Side-chain swaps in a minibinder for an aphid SWIM-type domain-containing protein

The target is a SWIM-type domain-containing protein from Aphididae, or possibly one domain of it.

Target sequence: MTSRLLPAIVQEVLDNLRKDYEQRSCIEELLLSLNSVFGSTLTEHALELIDDGSVFLILSHQRSIFQIVGSRGDIYTIMETANFCTCNFFKHQVLKDKALCCKHFLAAKVALILGSFKTKNETPEGITSIMISAYGNQES

Starting binder sequence: NSEERRRKARETMERLAREEVERYKREAGGGFSLDELEQRLARVAAPFLLPAVKELRKKGEATPKTFMEILMVAIDVIEELLKENQ

Backbone model:
């Protein structure tokens, strides 16, 4: 039975891939690992978001969150420490243990590994408002 | 095959996980926490899984399906050890 272990292990796998990439800077090995773990389709979709300039790191003092801009302009907020997203794939696949993560989550994590994201500064009040909006209204 | 893959993964993961249990027991003394053990075992799973994926890739067997197989083995081992140490 999956518990909080599954998301915790997924996070550790991504952390280990980041450390390996920081040491070796080998994009081929990173991509092979991502394809093996998450599948080539999900990995490709995440890379498209990165290449399209859709991944933003929002900074405020000591805090950071990611925002991913979808093709329709929807904004998906990804916390560094949580495997959570409001998208339909997360709701219908990830929450039901049919997938390890959604493309928005993977895009945020891979963008962090590659250093390939746009940065946006926010006030402490601004980032708090974003977090409350993203997680305070997580009702259907 | 899937059975052999799972058996090998279990042997390796169980060895690494039991070493971590013993290390934590030694370090924690009277401060043992099942939550901390769980976190430590999750951290052991990644350095087990990634080399295993590399070995599967050499055989042309590294897919999300085979990754999920060895991931579930790692979870099973961790849950069994947490139960043993309740």
């Amino acid at each position: 039975m999956t518990s909080r272990l599954l998301p915790a292990i997924v996070q550790e796998v991504l952390d280990n891939l980041r450390k390996d990439y920081e040491q070796r800077s080998c994009i081929e090995e990173l991509l092979l690992s991502l394809n093996s773990v998450f599948g080539s389709t999900l990995t490709e979709h995440a890379l498209e978001l990165i290449d399209d300039g859709s991944v933003f790191l929002i900074l405020s003092h000591q805090r950071s969150i990611f925002q991913i801009v979808g093709s329709r302009g929807d904004i998906y907020t990804i916390m560094e420490t949580a495997n959570f997203c409001t998208c339909n794939f997360f709701k219908h696949q990830v929450l039901k243990d049919k997938a390890l993560c959604c493309k928005h989550f993977l895009a945020a994590k891979v963008a962090l590994i590659l250093g390939s994201f746009k940065t946006k500064n926010e006030t402490p009040e601004g980032i708090t408002s974003i977090m409350i909006s993203a997680y305070g209204n997580q009702e259907s | 095959n899937s059975e052999e893959r799972r058996r090998k993964a279990r042997e390796t993961m169980e060895r690494l996980a039991r070493e971590e249990v013993e290390r934590y027991k030694r370090e924690a003394g009277g401060g043992f926490s099942l939550d901390e053990l769980e976190q430590r075992l999750a951290r052991v799973a990644a350095p087990f899984l990634l080399p295993a994926v590399k070995e599967l890739r050499k055989k042309g067997e590294a897919t999300p399906k085979t990754f999920m197989e060895i991931l579930m083995v790692a979870i099973d081992v961790i849950e069994e050890l947490l139960k043993e140490n309740q």

Every structure and every effect on binding described here comes from computation, not from measurement.

The first candidate changes the binder's aspartate 35 to glutamate and alanine 45 to phenylalanine, and the pair is predicted to impair binding. Both sit in the binder's second helix, where Asp35 forms a salt bridge with the target's Arg4 and Ala45 rests against the target's Ile9. Neither replacement keeps a steady contact, and the neighboring Ala46 loses the target's Val13 and Asn16. A phenyl ring may be too bulky for a site that suits a methyl group, although the effects of the swaps cannot be separated. The starting design is kept.

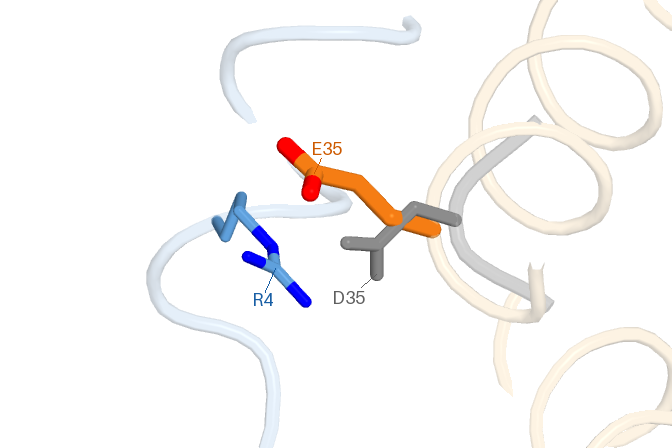
Aspartate 35 to glutamate beside the target's Arg4, with the old side chain in gray, the new one in orange and target residues in blue. In every panel, a dashed line is a polar contact in that particular model; the discussion ignores those that don't recur across predictions.

Swapping proline 64 to histidine, in the binder's third helix, is predicted to improve binding. Proline lies against the target's Gly39 and has no hydrogen bond donor to offer. Histidine keeps that contact, packs against the target's Phe38 and forms a hydrogen bond to the backbone of its Val37. Elsewhere, the binder's Ala42 meets the target's Ala8, while Glu38 loses the target's Arg4 and Leu5. The gain plausibly comes from pairing a polar side chain with exposed backbone at the end of a target helix. This becomes the best design so far, and His64 is carried forward.

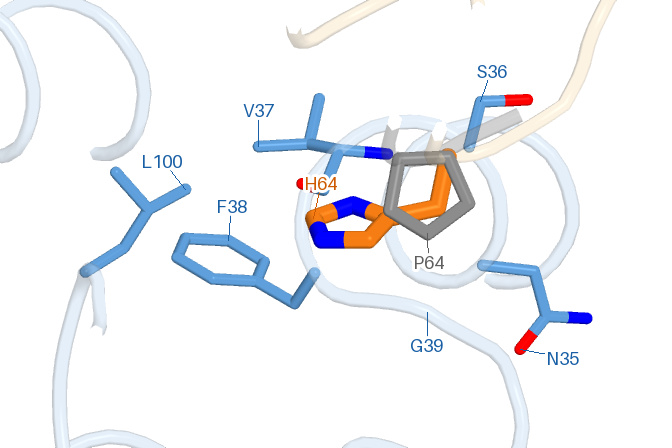
Proline 64 to histidine, with the target's Val37, Phe38 and Gly39 among the residues drawn.

Changing aspartate 35 to serine together with leucine 49 to arginine is predicted to be very harmful. The candidate has no reliable bound arrangement, so its contacts cannot be read. Serine cannot form aspartate's salt bridge with the target's Arg4, and arginine puts a charge where Leu49, in the second helix, grazes the target's Ile9 and Val13. A charge beside these nonpolar residues is a likely source of trouble, though the pair does not prove it. Neither swap is kept.

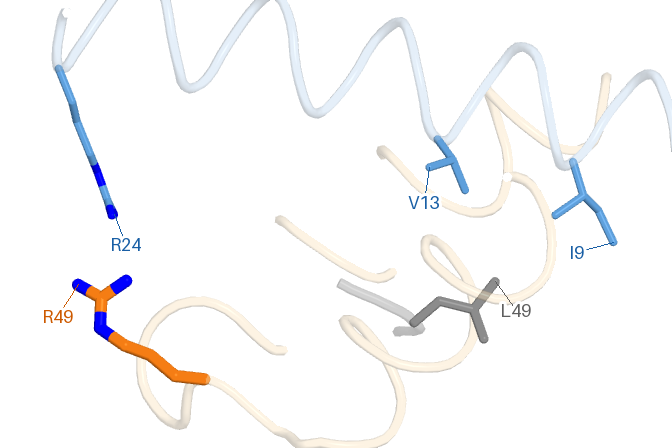
Leucine 49 to arginine, laid onto the earlier design's pose, with the target's Ile9, Val13 and Arg24.

Aspartate 35 to histidine, made alone, is predicted to be harmless. The salt bridge to the target's Arg4 disappears, and histidine finds no lasting partner. The bridge therefore seems dispensable, perhaps because water competes well for exposed charges. This also points suspicion toward Phe45 and Arg49 in the earlier pairs. With nothing gained, Asp35 stays.

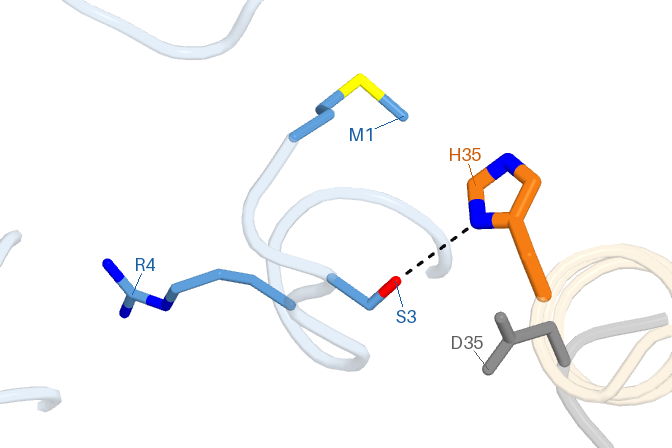
Aspartate 35 to histidine near the target's Met1, Ser3 and Arg4.

With arginine 43 changed to serine in the binder's second helix, predicted binding is about the same. Arginine lies against the target's Glu12, whereas the much shorter serine forms a hydrogen bond to it, and the binder's Glu38 regains its salt bridge with the target's Arg4. One modest interaction appears to substitute for another, so a positive charge does not seem necessary here. The swap is not adopted.

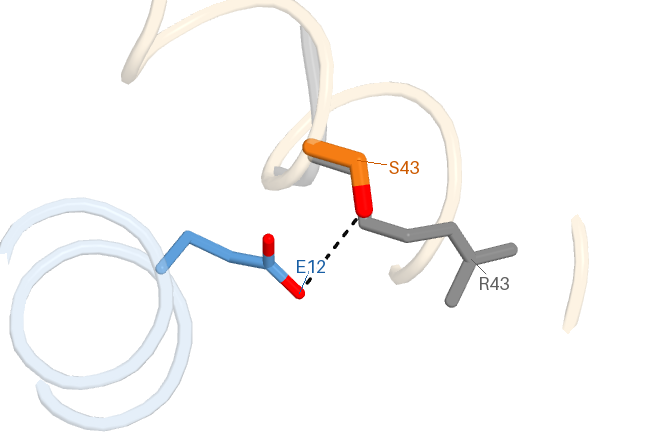
Arginine 43 to serine beside the target's Glu12.

The next candidate combines alanine 42 to glutamine with phenylalanine 67 to arginine and is predicted to impair binding severely. No dependable model of the complex emerges. In the best design so far, Ala42 on the second helix fits against the target's Ala8, and Phe67 on the third covers the target's Val37. Both swaps put polar groups into nonpolar contacts, and glutamine also needs more room than alanine. Either could be responsible, and both are dropped.

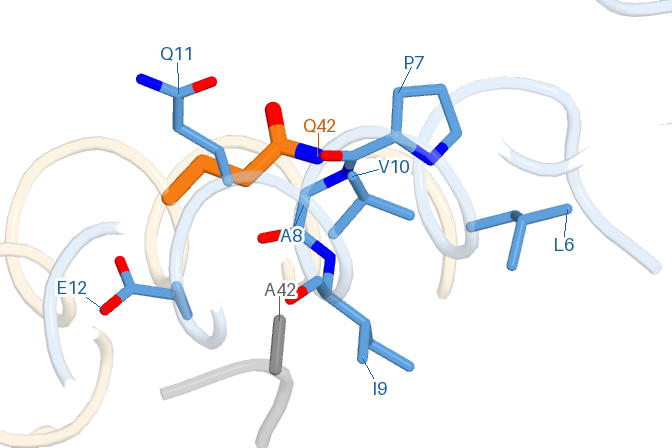
Alanine 42 to glutamine, laid onto the earlier design's pose, with the target's residues from Leu6 to Glu12, including Ala8.

Proline 51 to glutamate, together with isoleucine 78 to valine, is predicted to be helpful. Position 51, in the second helix, has no steady target contact before or after, and position 78, in the third, packs against the target's Leu5 with either side chain. The new contacts arise elsewhere: the binder's Ala42 reaches the target's Ile9, Val53 meets the target's Ser36, and the loop residue Ala62 makes a backbone hydrogen bond to that same serine. Proline disrupts the hydrogen bonding within a helix, so removing it may let the second helix settle better, but this pair alone cannot assign the credit. Both swaps join His64 in the best design so far.

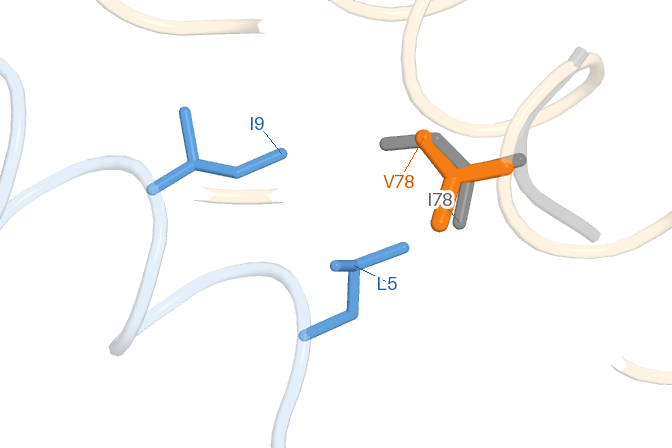
Isoleucine 78 to valine next to the target's Leu5 and Ile9.

Binding is predicted to suffer when leucine 49 is changed to isoleucine. Leucine lightly touches the target's Ile9 and Val13, while isoleucine brushes only Ile9. The binder's Val53 and Ala62 also lose the target's Ser36, although Phe67 picks up the target's Leu100. The two side chains are equal in size, but isoleucine branches closer to the backbone, which may alter how the helix is seated. Shape appears to matter even at this faint contact, and Leu49 is retained.

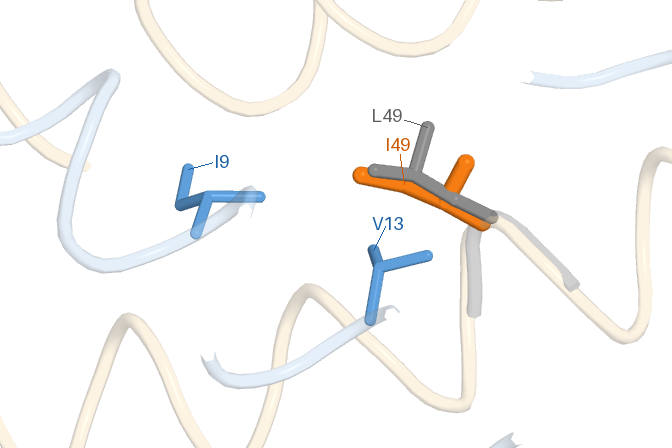
Leucine 49 to isoleucine with the target's Ile9 and Val13.

Isoleucine 75 to lysine, in the third helix, is predicted to make little difference. Isoleucine packs against the target's Leu5, and lysine lies against Leu6 instead. The binder's Met72 also reaches that leucine, and Leu71 gains the target's Leu100. Lysine's hydrocarbon stem can probably supply nonpolar contact while its charged tip stays in water. The best design so far keeps Ile75.

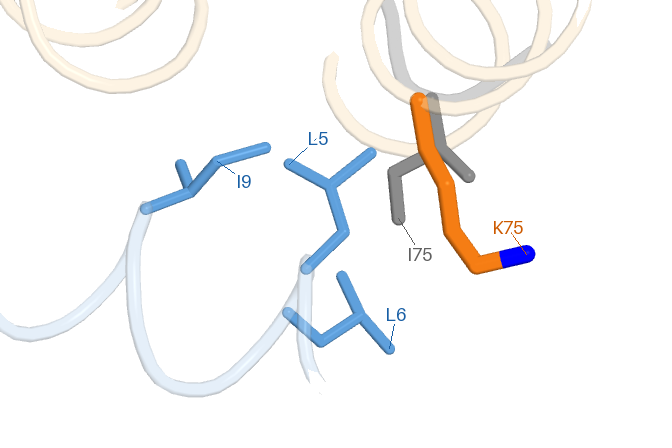
Isoleucine 75 to lysine near the target's Leu5, Leu6 and Ile9.

A candidate with leucine 50 changed to phenylalanine and methionine 68 to serine is predicted to be much poorer at binding. Leu50, on the second helix, packs against the target's Val13, Asn16 and Leu17. Phenylalanine keeps Asn16 and Leu17 but trades Val13 for the charged Asp20. On the third helix, serine loses the contact that Met68 makes with the target's Leu100. The binder's Ala42 also parts from the target's Ile9, and the contacts with its Ser36 vanish. Lost nonpolar packing on both helices may explain the large drop, but the share of each swap is unknown. Both are discarded.

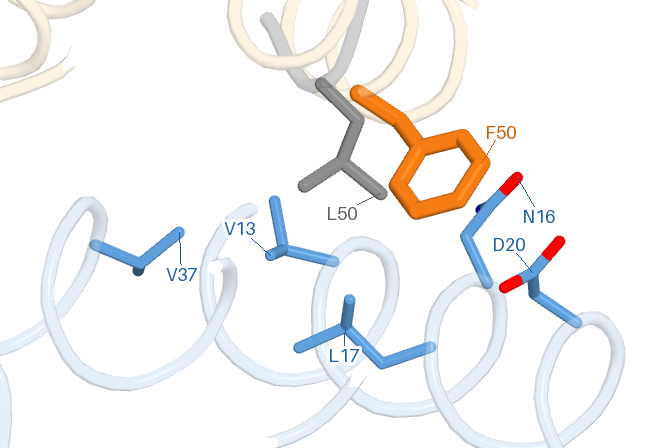
Leucine 50 to phenylalanine among the target's Val13, Asn16, Leu17, Asp20 and Val37.

Histidine 64 to asparagine is predicted to leave binding essentially as it is. Asparagine preserves the hydrogen bond to the backbone of the target's Val37 and the contact with Gly39, but gives up Phe38. Among smaller shifts, the binder's Ala62 loses its bond to the target's Ser36. Since histidine and asparagine perform alike and histidine outperforms proline, the shared hydrogen bond probably matters more than the ring. His64 remains in place.

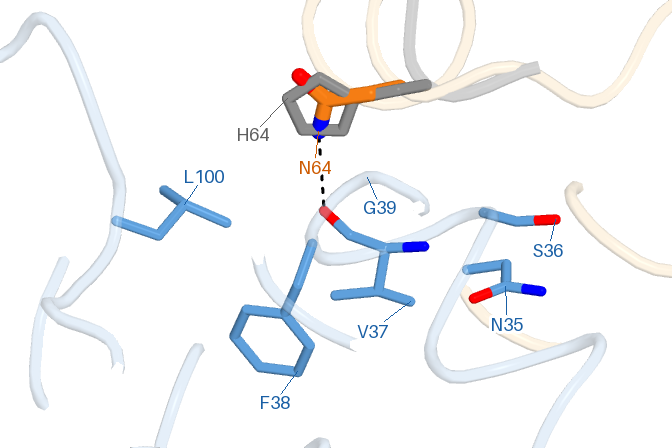
Histidine 64 to asparagine, with the target's Val37, Phe38 and Gly39 among the residues drawn.

Toward the end of the third helix, glutamate 79 to methionine is predicted to be neutral. Glutamate only skims the target's Leu5, whereas methionine packs against it. The binder's Ile75 and Val78 already contact this leucine, so further nonpolar cover may have little to add. The swap is set aside.

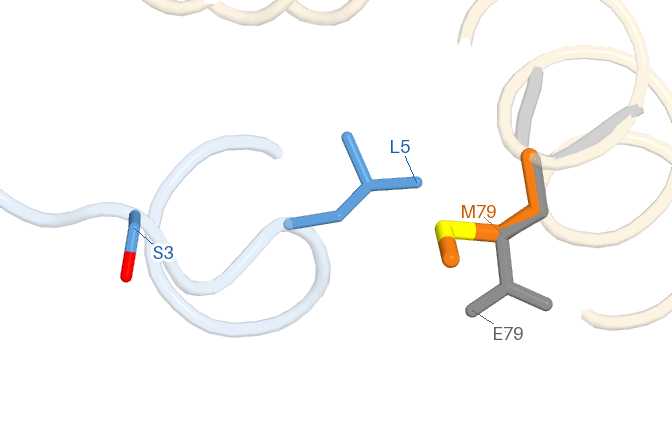
Glutamate 79 to methionine near the target's Ser3 and Leu5.

Returning valine 78 to isoleucine is predicted to be harmless, with no benefit either. Both side chains pack against the target's Leu5. This candidate also separates the earlier pair: because restoring isoleucine costs nothing evident, that gain most likely comes from proline 51 to glutamate, a swap with no steady target contact of its own. Val78 is kept.

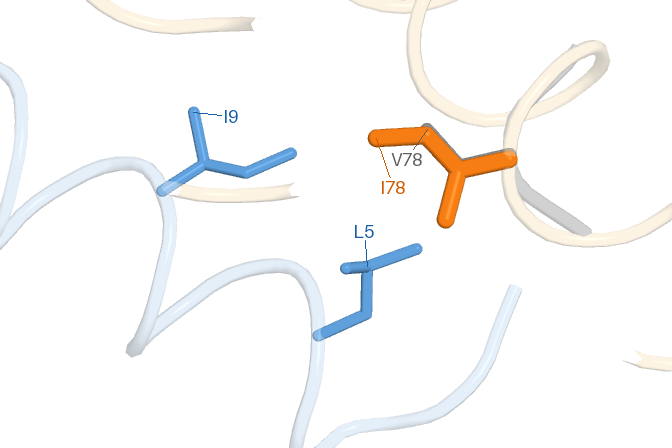
Valine 78 to isoleucine beside the target's Leu5 and Ile9.

Predicted binding holds steady when arginine 57 is changed to threonine. From the second helix, arginine forms a salt bridge with the target's Glu29 and lies against its Leu32, and threonine keeps neither contact. The binder's Ala62 loses its hydrogen bond as well, while Glu38 pairs with the target's Arg4 and Leu71 meets its Leu100. Those gains may compensate, or this salt bridge too may contribute little. The best design so far is unchanged.

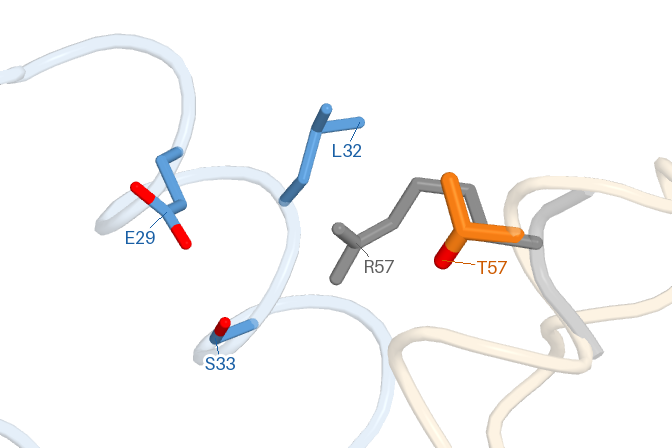
Arginine 57 to threonine with the target's Glu29, Leu32 and Ser33.

Alanine 45 to methionine, combined with leucine 50 to tyrosine, is predicted to be harmful. Methionine fails to keep alanine's contact with the target's Ile9. Tyrosine, like phenylalanine before it, retains the target's Asn16 and Leu17 but leaves Val13 for Asp20, with which it also forms a hydrogen bond. That bond is not enough to rescue the candidate. Larger residues at 45 and 50 consistently lose a nonpolar contact, which suggests a close fit at both sites, although neither position is varied alone. The swaps are not carried forward.

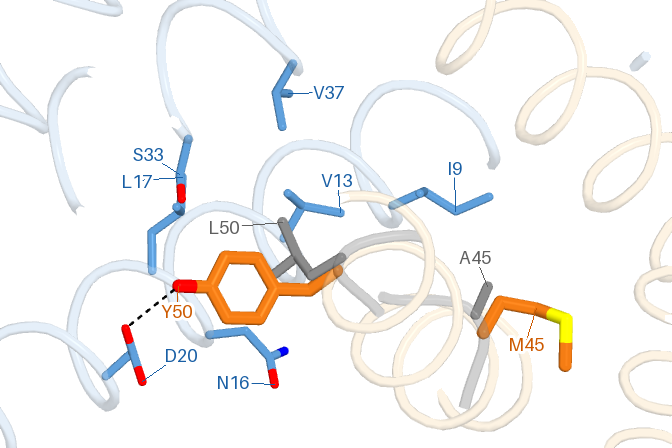
Leucine 50 to tyrosine and alanine 45 to methionine, with target residues including Ile9, Val13, Asn16, Leu17 and Asp20.

Proline 47 to lysine and threonine 63 to serine, made together, are predicted to have no clear effect. Position 47, in the second helix, only brushes the target's Asn16 with either residue, and position 63, in the loop, stays just as loosely associated with the target's Ser36. The hydrogen bond from the binder's Ala62 to Ser36 is lost, again at no apparent cost. Neither swap is retained.

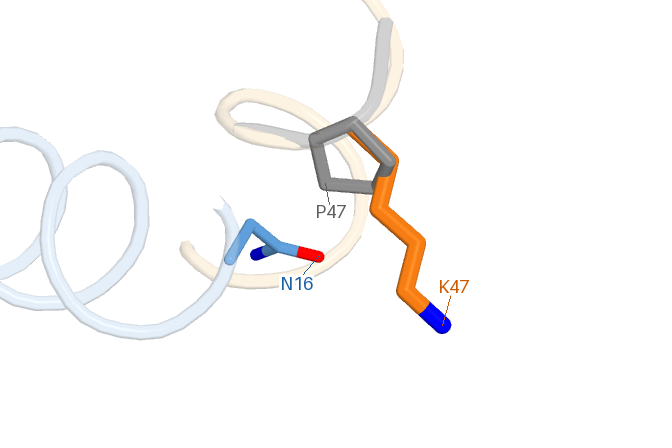
Proline 47 to lysine beside the target's Asn16.

On its own, proline 47 to lysine is also predicted to be harmless. The slight contact with the target's Asn16 persists, and the binder's Glu38 forms its salt bridge with the target's Arg4. Removing a helical proline evidently does not always help, and the contacts do not explain why positions 47 and 51 seem to differ. Pro47 stays.

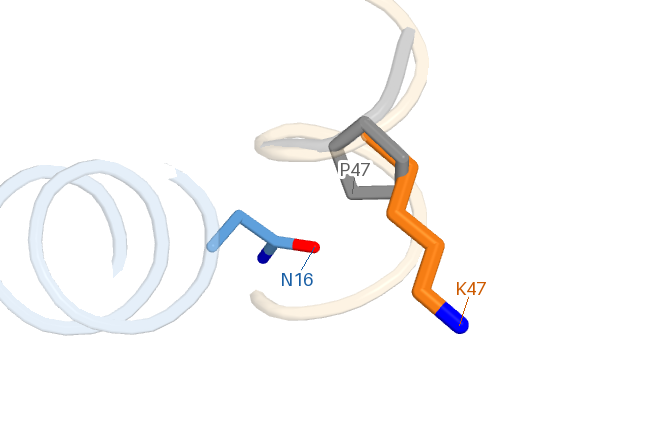
Proline 47 to lysine as a single swap, with the target's Asn16.

Shortening glutamate 79 to aspartate is predicted neither to improve nor to impair binding. Both acids make only glancing contact with the target's Leu5. Taken with the methionine result, this suggests a peripheral position that tolerates either charged or nonpolar side chains. Glu79 is kept.

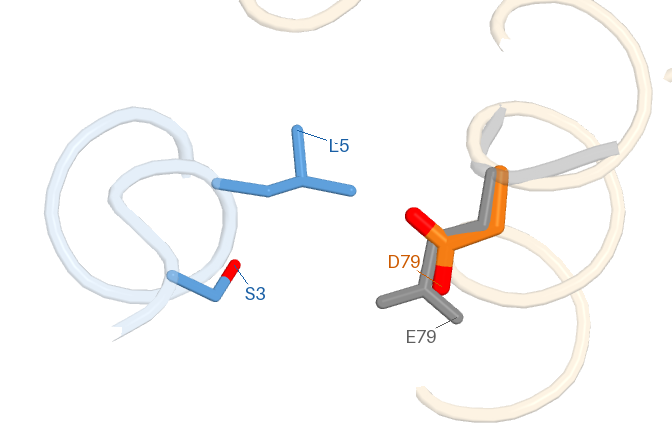
Glutamate 79 to aspartate near the target's Ser3 and Leu5.

The best design overall carries proline 51 to glutamate, proline 64 to histidine and isoleucine 78 to valine. Its interface is modelled with confidence, and it is predicted to bind better than the starting design.

Final binder sequence: NSEERRRKARETMERLAREEVERYKREAGGGFSLDELEQRLARVAAPFLLEAVKELRKKGEATHKTFMEILMVAIDVVEELLKENQ

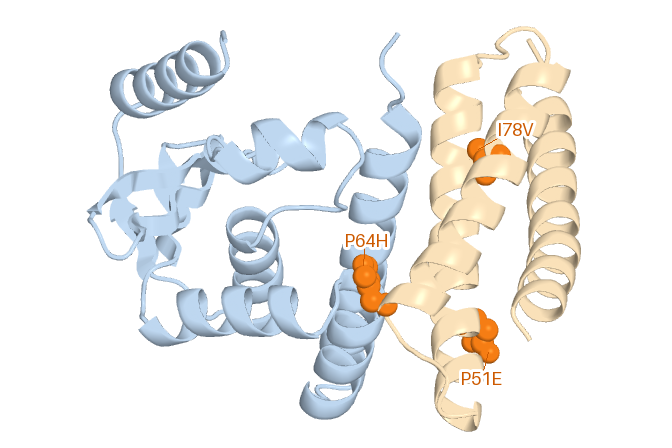
The final complex, with the target in pale blue, the binder in pale orange and the side chains that differ from the start as orange spheres.

Against this target, the predictions favor a closely fitted, largely nonpolar interface built from two helices. On the binder's second helix, small alanines at 42, 45 and 46 lie along the target's Ala8, Ile9, Glu12 and Val13, with Leu49 alongside and Leu50 against the target's Val13, Asn16 and Leu17. On the third, Phe67 covers the target's Val37, Met68 its Leu100, and Leu71 its Leu6 and Ile9, while valine or isoleucine at 78 serves equally against its Leu5. Ala46 and Leu71 are supported by their contacts alone, as neither is varied.

The predictions also favor histidine or asparagine at binder position 64, able to hydrogen bond to the backbone of the target's Val37, and glutamate over proline at 51. Binder positions 35, 43, 47, 57, 75 and 79 each tolerate a substitution, and the salt bridges to the target's Arg4 and Glu29 appear optional. The changes to avoid are isoleucine at 49 and, on the less certain evidence of paired swaps, larger side chains at 42 and 45, aromatic rings at 50, arginine at 49 or 67, and a small polar residue at 68.